# Fitting a minibinder to the helices of ELKS/RAB6-interacting/CAST family member 2

A helical surface studded with leucines and charged side chains poses a chemical problem: a binder has to cover the oily groups without stranding the charges beside them. Here the surface belongs to ELKS/RAB6-interacting/CAST family member 2, from Sarcopterygii, and the binder has 67 residues in three helices. Every structure and outcome below comes from a prediction model, and no binding has been measured.

Target, possibly one domain of the protein: LDARRAKHLQMTIQALQDELRTQRDLNHLLQQESGNRSAEHFTFELTEENFRRLQAEHDRQAKELFLLRKTLEEMELRIETQKQTLNARDESIKKLLEMLQSKGLPSKTMEDDNERTRRMAEAESQVNHLEVLLDQKEKENIHLREVRVFSLY

Starting binder: SKELLKKIQKIFEDAFEKGDEAKEEAKREVLEELRKAAGGGISERILIALVDFLFASFRLIYILRNP

Predicted complex (target, then binder):
């Protein structure tokens, strides 16, 4: 998906550069033939209609970019909320571990230490899973931002 | 002009996914259409430059519509 969008953006940039170059070349030739009213009228009619078609496409893309920006803002908020949830869970785990250590459980055996280690590992596994999910959402957000930046060309 | 541009767009769009020979054939076909529409008052240099501009512009529009 990233490679396909990057290639599409590269093609779009190249096409825009080619259009600007050919427009400059056409305008230069028309200036050299200043006073040729037939050439000016014919090229103006075609270039004006073509400009209207390009403007319409640009307007449609601008509306789509606006909607993508809104989606990006919503995903950023979701990512920030998920980060806050992970931080709150980390603090709760830390506080619980501190309480268990400071109070000293009445039953102090190898089995109690093993069970605490198992619960820590399960909590760590849950945090790792959420971190993977968060990373995936952040990568999606970066992709949407890259599309927005390059579409402005 | 609107009907002419639609014809030109179709000629170019049929060539965009093909090789360089097909693109040059499309440009030659469009040049002939422009000669007919212009009626003989426009230099070949301007017609060729107009073909190149329209090709680049329709390619840009085609790329934007086909992500």

Each design alters the parent sequence, meaning the best so far. Substituted residues are always the binder's, and the residues they contact are the target's.

1. What do Leu5Arg, Ser43Asp and Leu50Gln do? Leu5 in helix 1 touches the target's Leu46 and Glu49, loop residue Ser43 hydrogen-bonds to Glu33, and Leu50 in helix 3 meets Leu26, Phe42 and Leu46. The result is a large predicted loss. No reliable complex emerges, perhaps because polar groups replace two leucines on an oily surface.

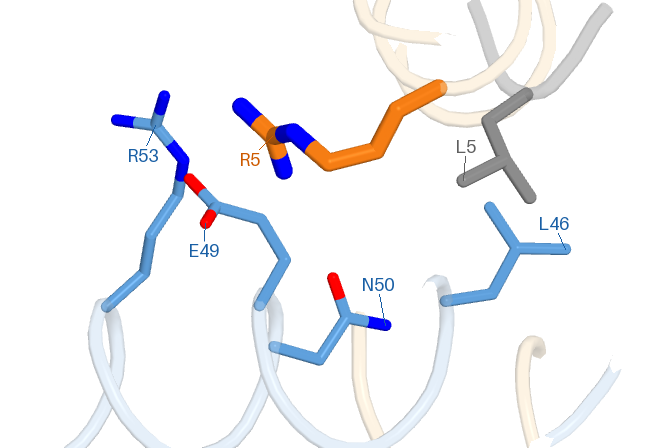
Leu5Arg near Leu46, Glu49, Asn50 and Arg53, with the old side chain gray, the new one orange and target residues blue. Only one of the repeated predictions is pictured each time, with dashes for its possible hydrogen bonds; the discussion ignores those that don't recur across predictions.

2. How do Ala38Leu, Asp52Tyr and Arg59Leu fare? Ala38 in helix 2 rests against Phe42; in helix 3, Asp52 touches Thr22 and Arg59 forms a salt bridge with Asp18. Computed binding goes down sharply. The model cannot place the binder with confidence, so crowding and the missing charge pair are only guesses.

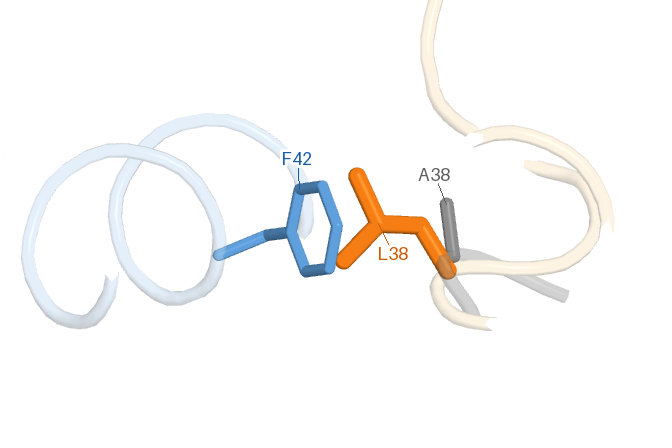
Ala38Leu beside target Phe42, overlaid on the parent's pose.

3. What comes of Lys2Glu, Leu5Met and Leu34Met? Lys2 touches Glu49, Leu5 meets Leu46 and Glu49, and Leu34 lies against Phe42. The modelled interface improves, and this becomes the parent sequence. Glu2 makes no lasting contact, Met34 keeps Phe42, and Met5 adds Asn50. Methionine's flexible reach may help, though no substitution is tested alone.

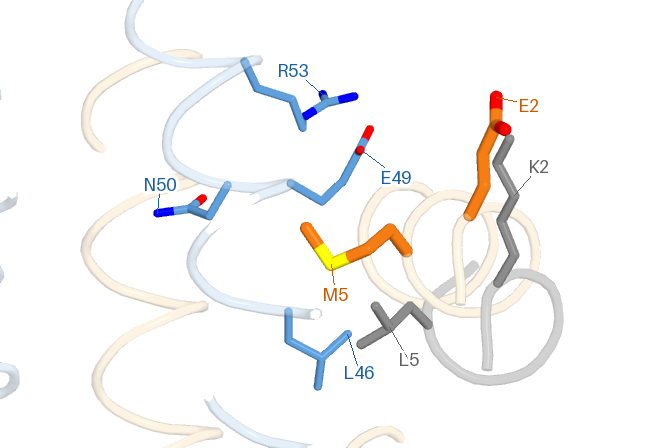
Leu5Met and Lys2Glu near target Leu46, Glu49, Asn50 and Arg53.

4. What happens with Leu47Met, Ala49Leu and Leu60Thr in helix 3? Leu47 touches Phe42, Ala49 touches Leu26, and Leu60 covers Ala15, Leu16 and Val147. This design is predicted to bind far worse. Met47 keeps its partner, but Thr60 retains only Leu16. Leu49 adds Asp25 and Leu29 while the binder's Leu50 and Phe53 lose Leu26, suggesting that it wedges the helices apart.

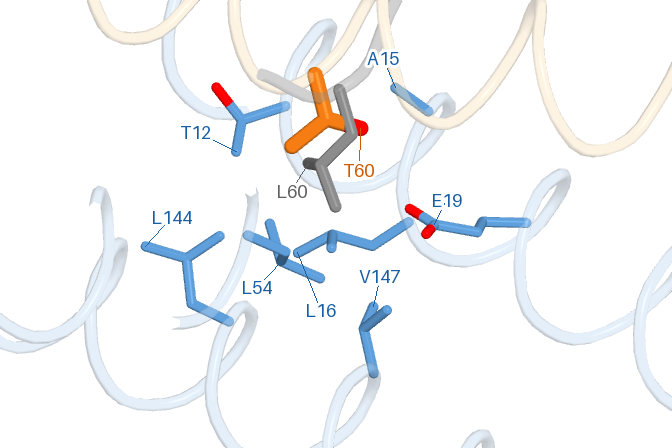
Leu60Thr near target Ala15, Leu16 and Val147.

5. What is the effect of Met5Phe, Phe53Leu and Asn66Lys? Met5 meets Leu46, Glu49 and Asn50, Phe53 spans Glu19, Thr22, Gln23, Leu26 and Thr47, and Asn66 grazes His8. The modelled interface deteriorates badly. No dependable arrangement is found; losing the broad ring at position 53 is one plausible cause.

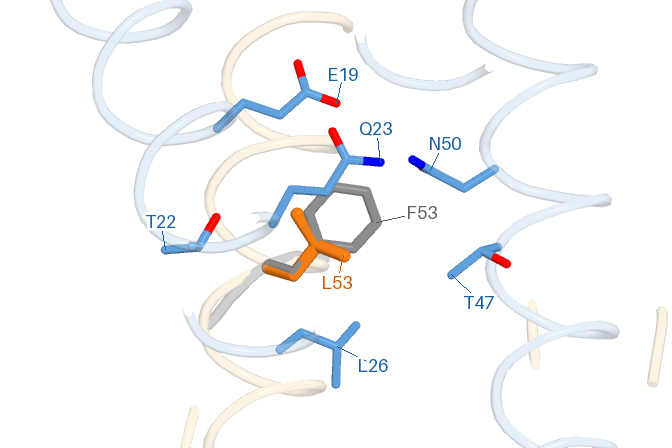
Phe53Leu, overlaid on the parent's pose, near target Glu19, Thr22, Gln23 and Leu26.

6. Where do Leu4Arg, Ala38Val and Ile46Leu lead? Leu4 touches the target's Phe42 and Leu46, Ala38 touches Phe42, and Ile46 meets Leu30 and Glu33. The set is predicted to be harmless, but the parent sequence stays. Arg4 drops its contacts, Val38 keeps Phe42, and the binder's new Leu46 adds Leu29, so small gains and losses may cancel.

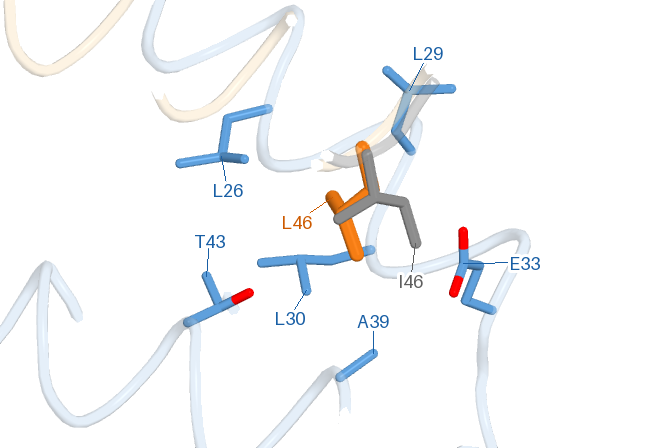
Ile46Leu near target Leu29, Leu30 and Glu33.

7. How does helix 3 take Ser57Lys, Ile61Met and Ile63Gly? Ser57 hydrogen-bonds to Glu19 and Asn50, Ile61 touches Arg53 and Leu54, and Ile63 covers His8, Met11 and Thr12. Computed binding falls steeply. Lys57 gains a salt bridge to Glu19, but Met61 keeps only Leu54 and Gly63 just skims His8. The new charge pair apparently cannot repay the lost packing, and glycine may also loosen the helix.

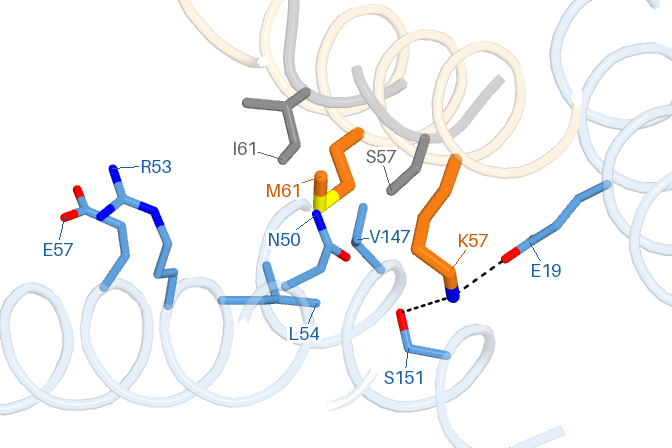
Ser57Lys and Ile61Met near target Glu19, Asn50, Arg53 and Leu54.

8. Do Ile42Val, Glu44Asp and Ile61Leu shift anything? Loop residue Ile42 touches Ser38, Ala39 and Phe42, Glu44 has no regular partner, and Ile61 meets Arg53 and Leu54. Computed binding holds level, and the parent sequence is kept. Val42 gives up Ser38, Asp44 stays free, and Leu61 moves to Glu57. Each keeps its chemical character, which probably explains the tolerance.

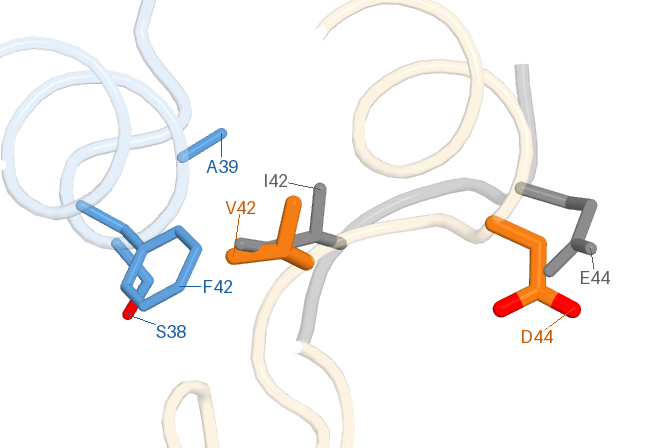
Ile42Val and Glu44Asp, with target Ser38, Ala39 and Phe42.

9. What about Ser1Val, Ile46Val and Leu50Ile? Ser1 brushes the target's Glu45 and Leu46, Ile46 meets Leu30 and Glu33, and Leu50 sits among Leu26, Phe42, Thr43 and Leu46. The combination is predicted to be harmful. Val1 reaches Glu45 and Glu49, but Val46 loses Leu30 and Ile50 loses the target's Leu46. Side-chain length and shape seem to matter against these leucines.

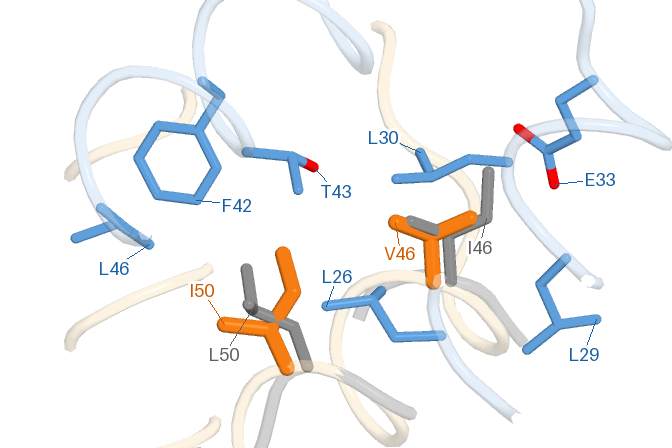
Leu50Ile and Ile46Val near target Leu26, Leu30, Phe42 and Leu46.

10. What follows from Phe53Asp, Leu64Pro and Asn66Ser? Phe53 stretches from Glu19 to Leu26 and across to Thr47, Leu64 touches Leu144, and Asn66 grazes His8. There is a predicted loss. Asp53 hydrogen-bonds to Thr22 but sits near the like-charged Glu19, while Pro64 and Ser66 hold no contacts. Lost ring packing, repulsion and a proline-disrupted helix could all contribute.

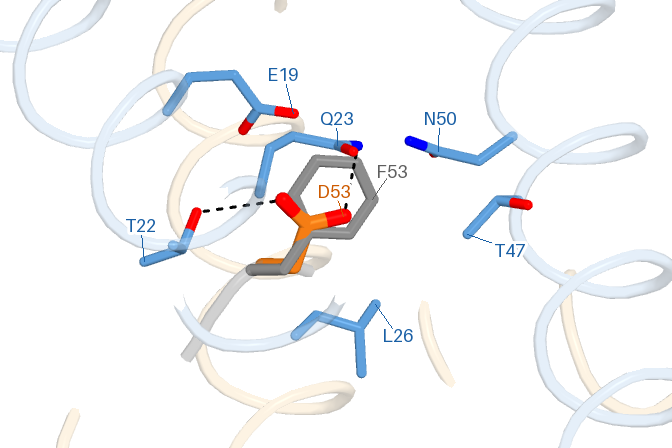
Phe53Asp near target Glu19, Thr22, Gln23 and Leu26.

11. How do Gly41Ala, Ala49Gln and Phe53Ile play out? The loop backbone at Gly41 hydrogen-bonds to Asn36, Ala49 touches Leu26, and Phe53 fills its broad site around Thr22. The modelled interface deteriorates greatly. Ala41 loses the hydrogen bond, and Ile53 no longer reaches Glu19 or Thr47. Gln49 adds contacts, including a bond to Thr22's backbone, yet may be too bulky here.

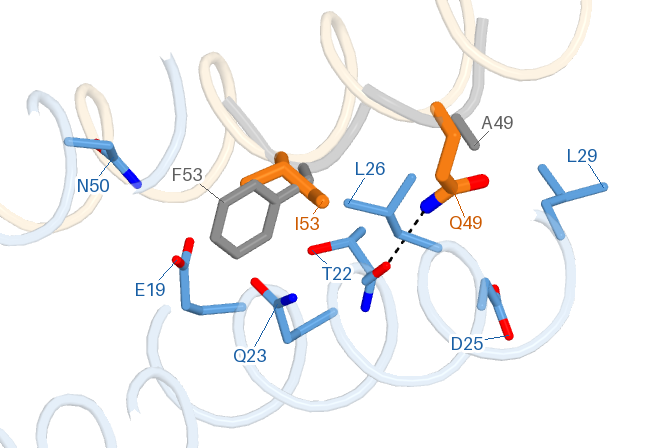
Phe53Ile and Ala49Gln near target Glu19, Thr22, Asp25 and Leu26.

12. What do Ala56Ser, Leu60Asp and Ile63Val bring? Ala56 lies against Asp18 and Glu19, Leu60 against Ala15, Leu16 and Val147, and Ile63 against His8, Met11 and Thr12. The predicted loss is large. Ser56 keeps only Glu19, Asp60 puts negative charge near that same glutamate, and Val63 disengages. This end of helix 3 probably depends on nonpolar coverage.

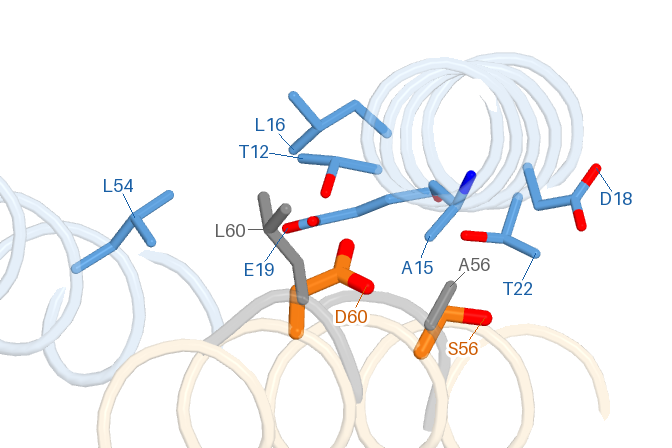
Leu60Asp and Ala56Ser near target Ala15, Leu16, Asp18 and Glu19.

13. How does the interface respond to Leu47Ile, Leu50Met and Arg65Val? Leu47 and Leu50 both touch Phe42, with Leu50 also meeting Leu26, Thr43 and Leu46; Arg65 pairs with Glu57 but lies near Arg60. Computed binding goes down. Ile47 loses contact, Met50 leaves Leu26 and Phe42, and Val65 forfeits the salt bridge. Thinner packing around Phe42 is a likely contributor.

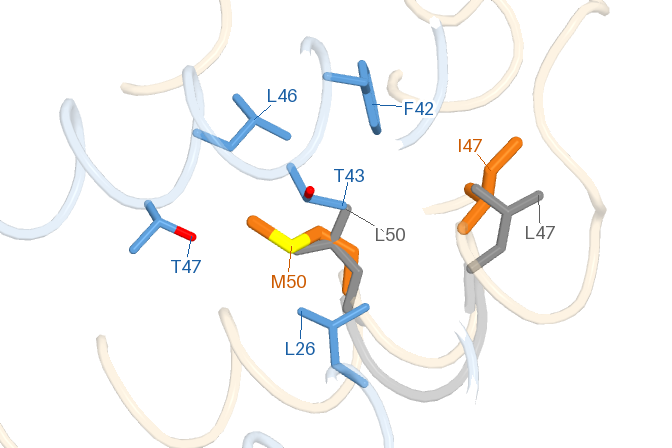
Leu50Met and Leu47Ile near target Leu26, Phe42, Thr43 and Leu46.

14. What results from Ile42Glu, Leu60Gln and Asn66Ile? Ile42 touches Ser38, Ala39 and Phe42, Leu60 covers Ala15, Leu16 and Val147, and Asn66 brushes His8. Together they are predicted to be very harmful. The binder finds no trustworthy placement, plausibly because two nonpolar contact points turn polar at once.

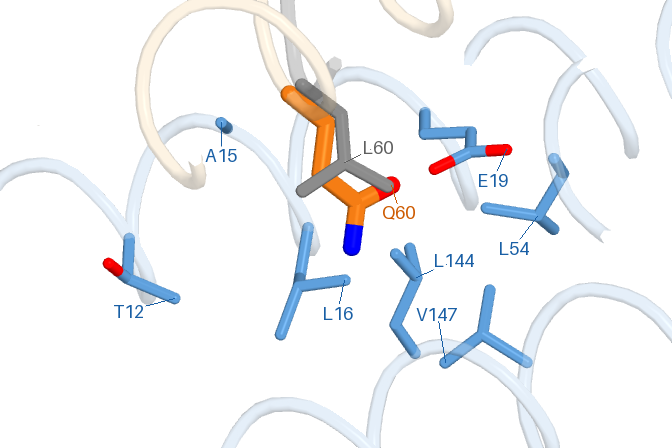
Leu60Gln near target Ala15, Leu16 and Val147.

15. What happens when Gly41Tyr, Ala49Tyr and Arg65Trp add three rings? Gly41 bonds to Asn36, Ala49 touches Leu26, and Arg65 pairs with Glu57. The design is predicted to bind much worse. Both the bond and the pair vanish. Tyr49 reaches Asp25, Leu26 and Leu29, but the binder's Leu50 loses Leu26, again suggesting crowding at position 49.

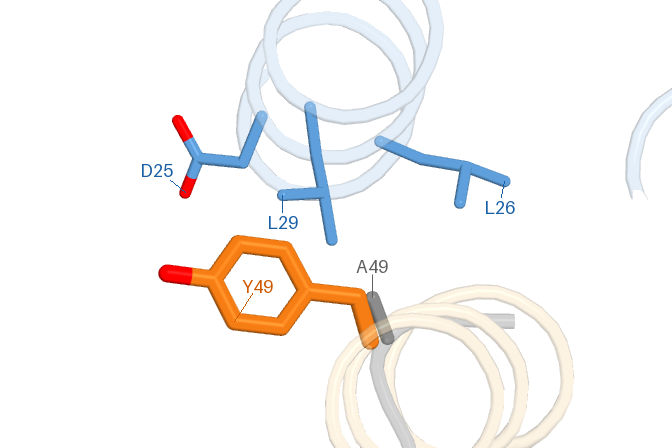
Ala49Tyr beside target Asp25, Leu26 and Leu29.

16. How do Leu4Tyr, Ile46Arg and Ala56Leu turn out? Leu4 touches the target's Phe42 and Leu46, Ile46 meets Leu30 and Glu33, and Ala56 lies against Asp18 and Glu19. Computed binding drops heavily. Without a credible complex the cause is uncertain, though arginine may suit Leu30 poorly and leucine may overfill the alanine's space.

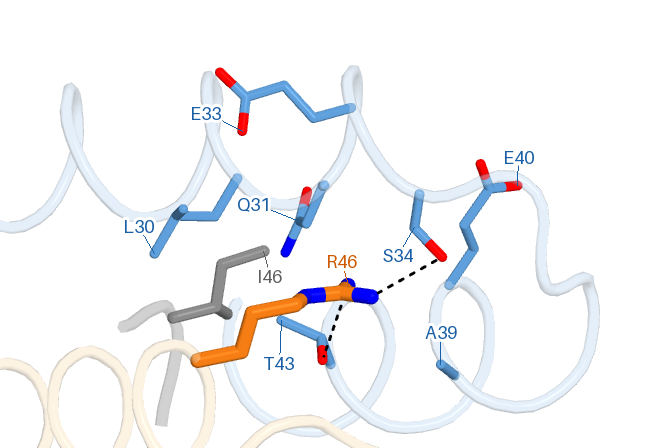
Ile46Arg near target Leu30, Glu33 and Ala39.

17. What changes with Lys6Glu, Ile42Val and Ile61Met? Lys6 in helix 1 has no regular partner, Ile42 touches Ser38, Ala39 and Phe42, and Ile61 meets Arg53 and Leu54. A predicted gain makes this the parent sequence. Val42 keeps Ala39 and Phe42, Met61 keeps both partners, and Glu6 forms a salt bridge with Arg53, which the binder's Met5 now also touches. That charge pairing is a plausible explanation, although it is not isolated.

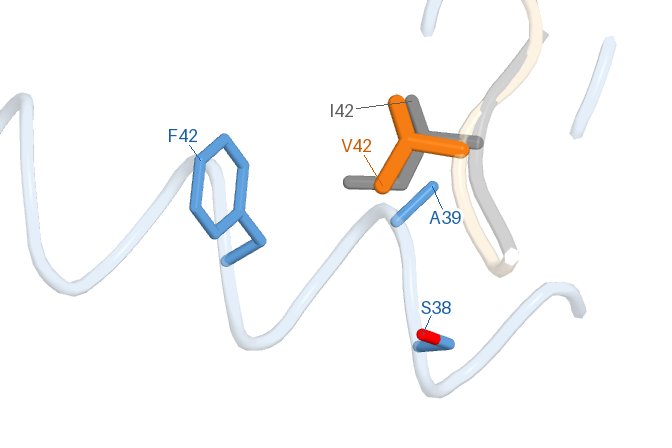
Ile42Val beside target Ser38, Ala39 and Phe42.

18. What do Phe53Val, Ala56Ser and Leu64Glu do? Phe53 spans Glu19, Thr22, Gln23, Leu26 and Thr47, Ala56 meets Asp18 and Glu19, and Leu64 touches Glu57 and Leu144 while its backbone bonds to Gln61. The modelled interface deteriorates severely. Val53 holds only Thr22 and Leu26, Ser56 loses Asp18, and Glu64 shifts toward His143, Leu144 and Val147. Once more, a smaller residue seems unable to replace the ring.

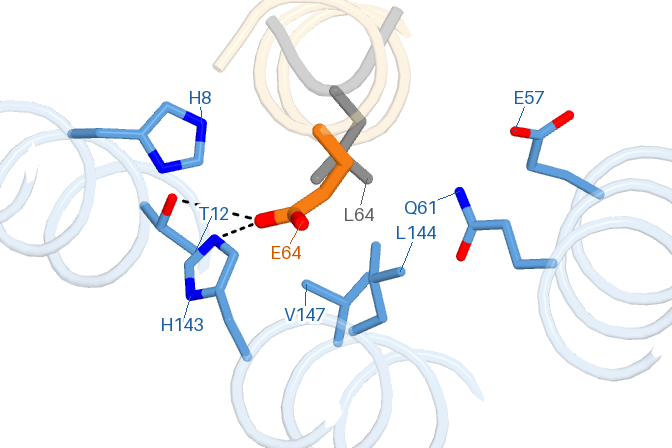
Leu64Glu near target Glu57, Gln61, His143, Leu144 and Val147.

The best overall is design 17, which carries Lys2Glu, Leu5Met, Lys6Glu, Leu34Met, Ile42Val and Ile61Met. It is predicted to bind far better than the start, with a confidently modelled interface.

Final binder: SEELMEKIQKIFEDAFEKGDEAKEEAKREVLEEMRKAAGGGVSERILIALVDFLFASFRLMYILRNP

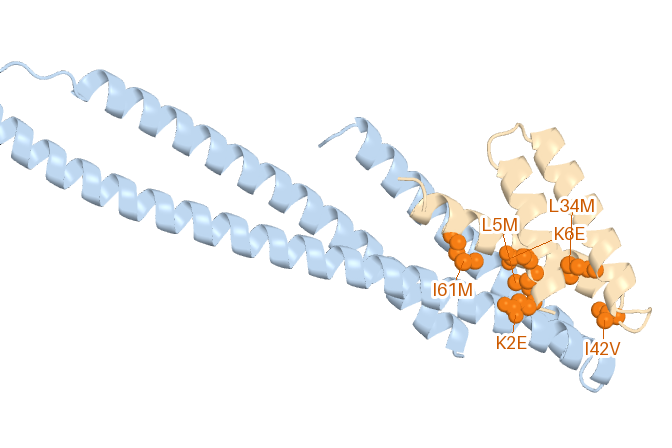
The final complex, with the target pale blue, the binder pale orange and side chains that differ from the start as orange spheres.

Since substitutions always come in groups, the lessons for single positions are inferences. The predictions favor a nonpolar stripe along the binder's helix 3: isoleucine or leucine at 46 against Leu30, Leu47 and Leu50 against Phe42, Phe53 across the site around Thr22 and Leu26, Leu60 against Ala15 and Leu16, and Ile63 against His8, Met11 and Thr12. Between these, they favor small alanines at 49 and 56, with glycine at 41 in the preceding loop.

Around that stripe, the preferred design has methionines at 5, 34 and 61, a nonpolar residue at 42, and Glu6 opposite the target's Arg53. The predictions disfavor bulk at 49, smaller residues at 53 or 63, polar groups at 50 or 60, and acidic side chains facing the target's Glu19.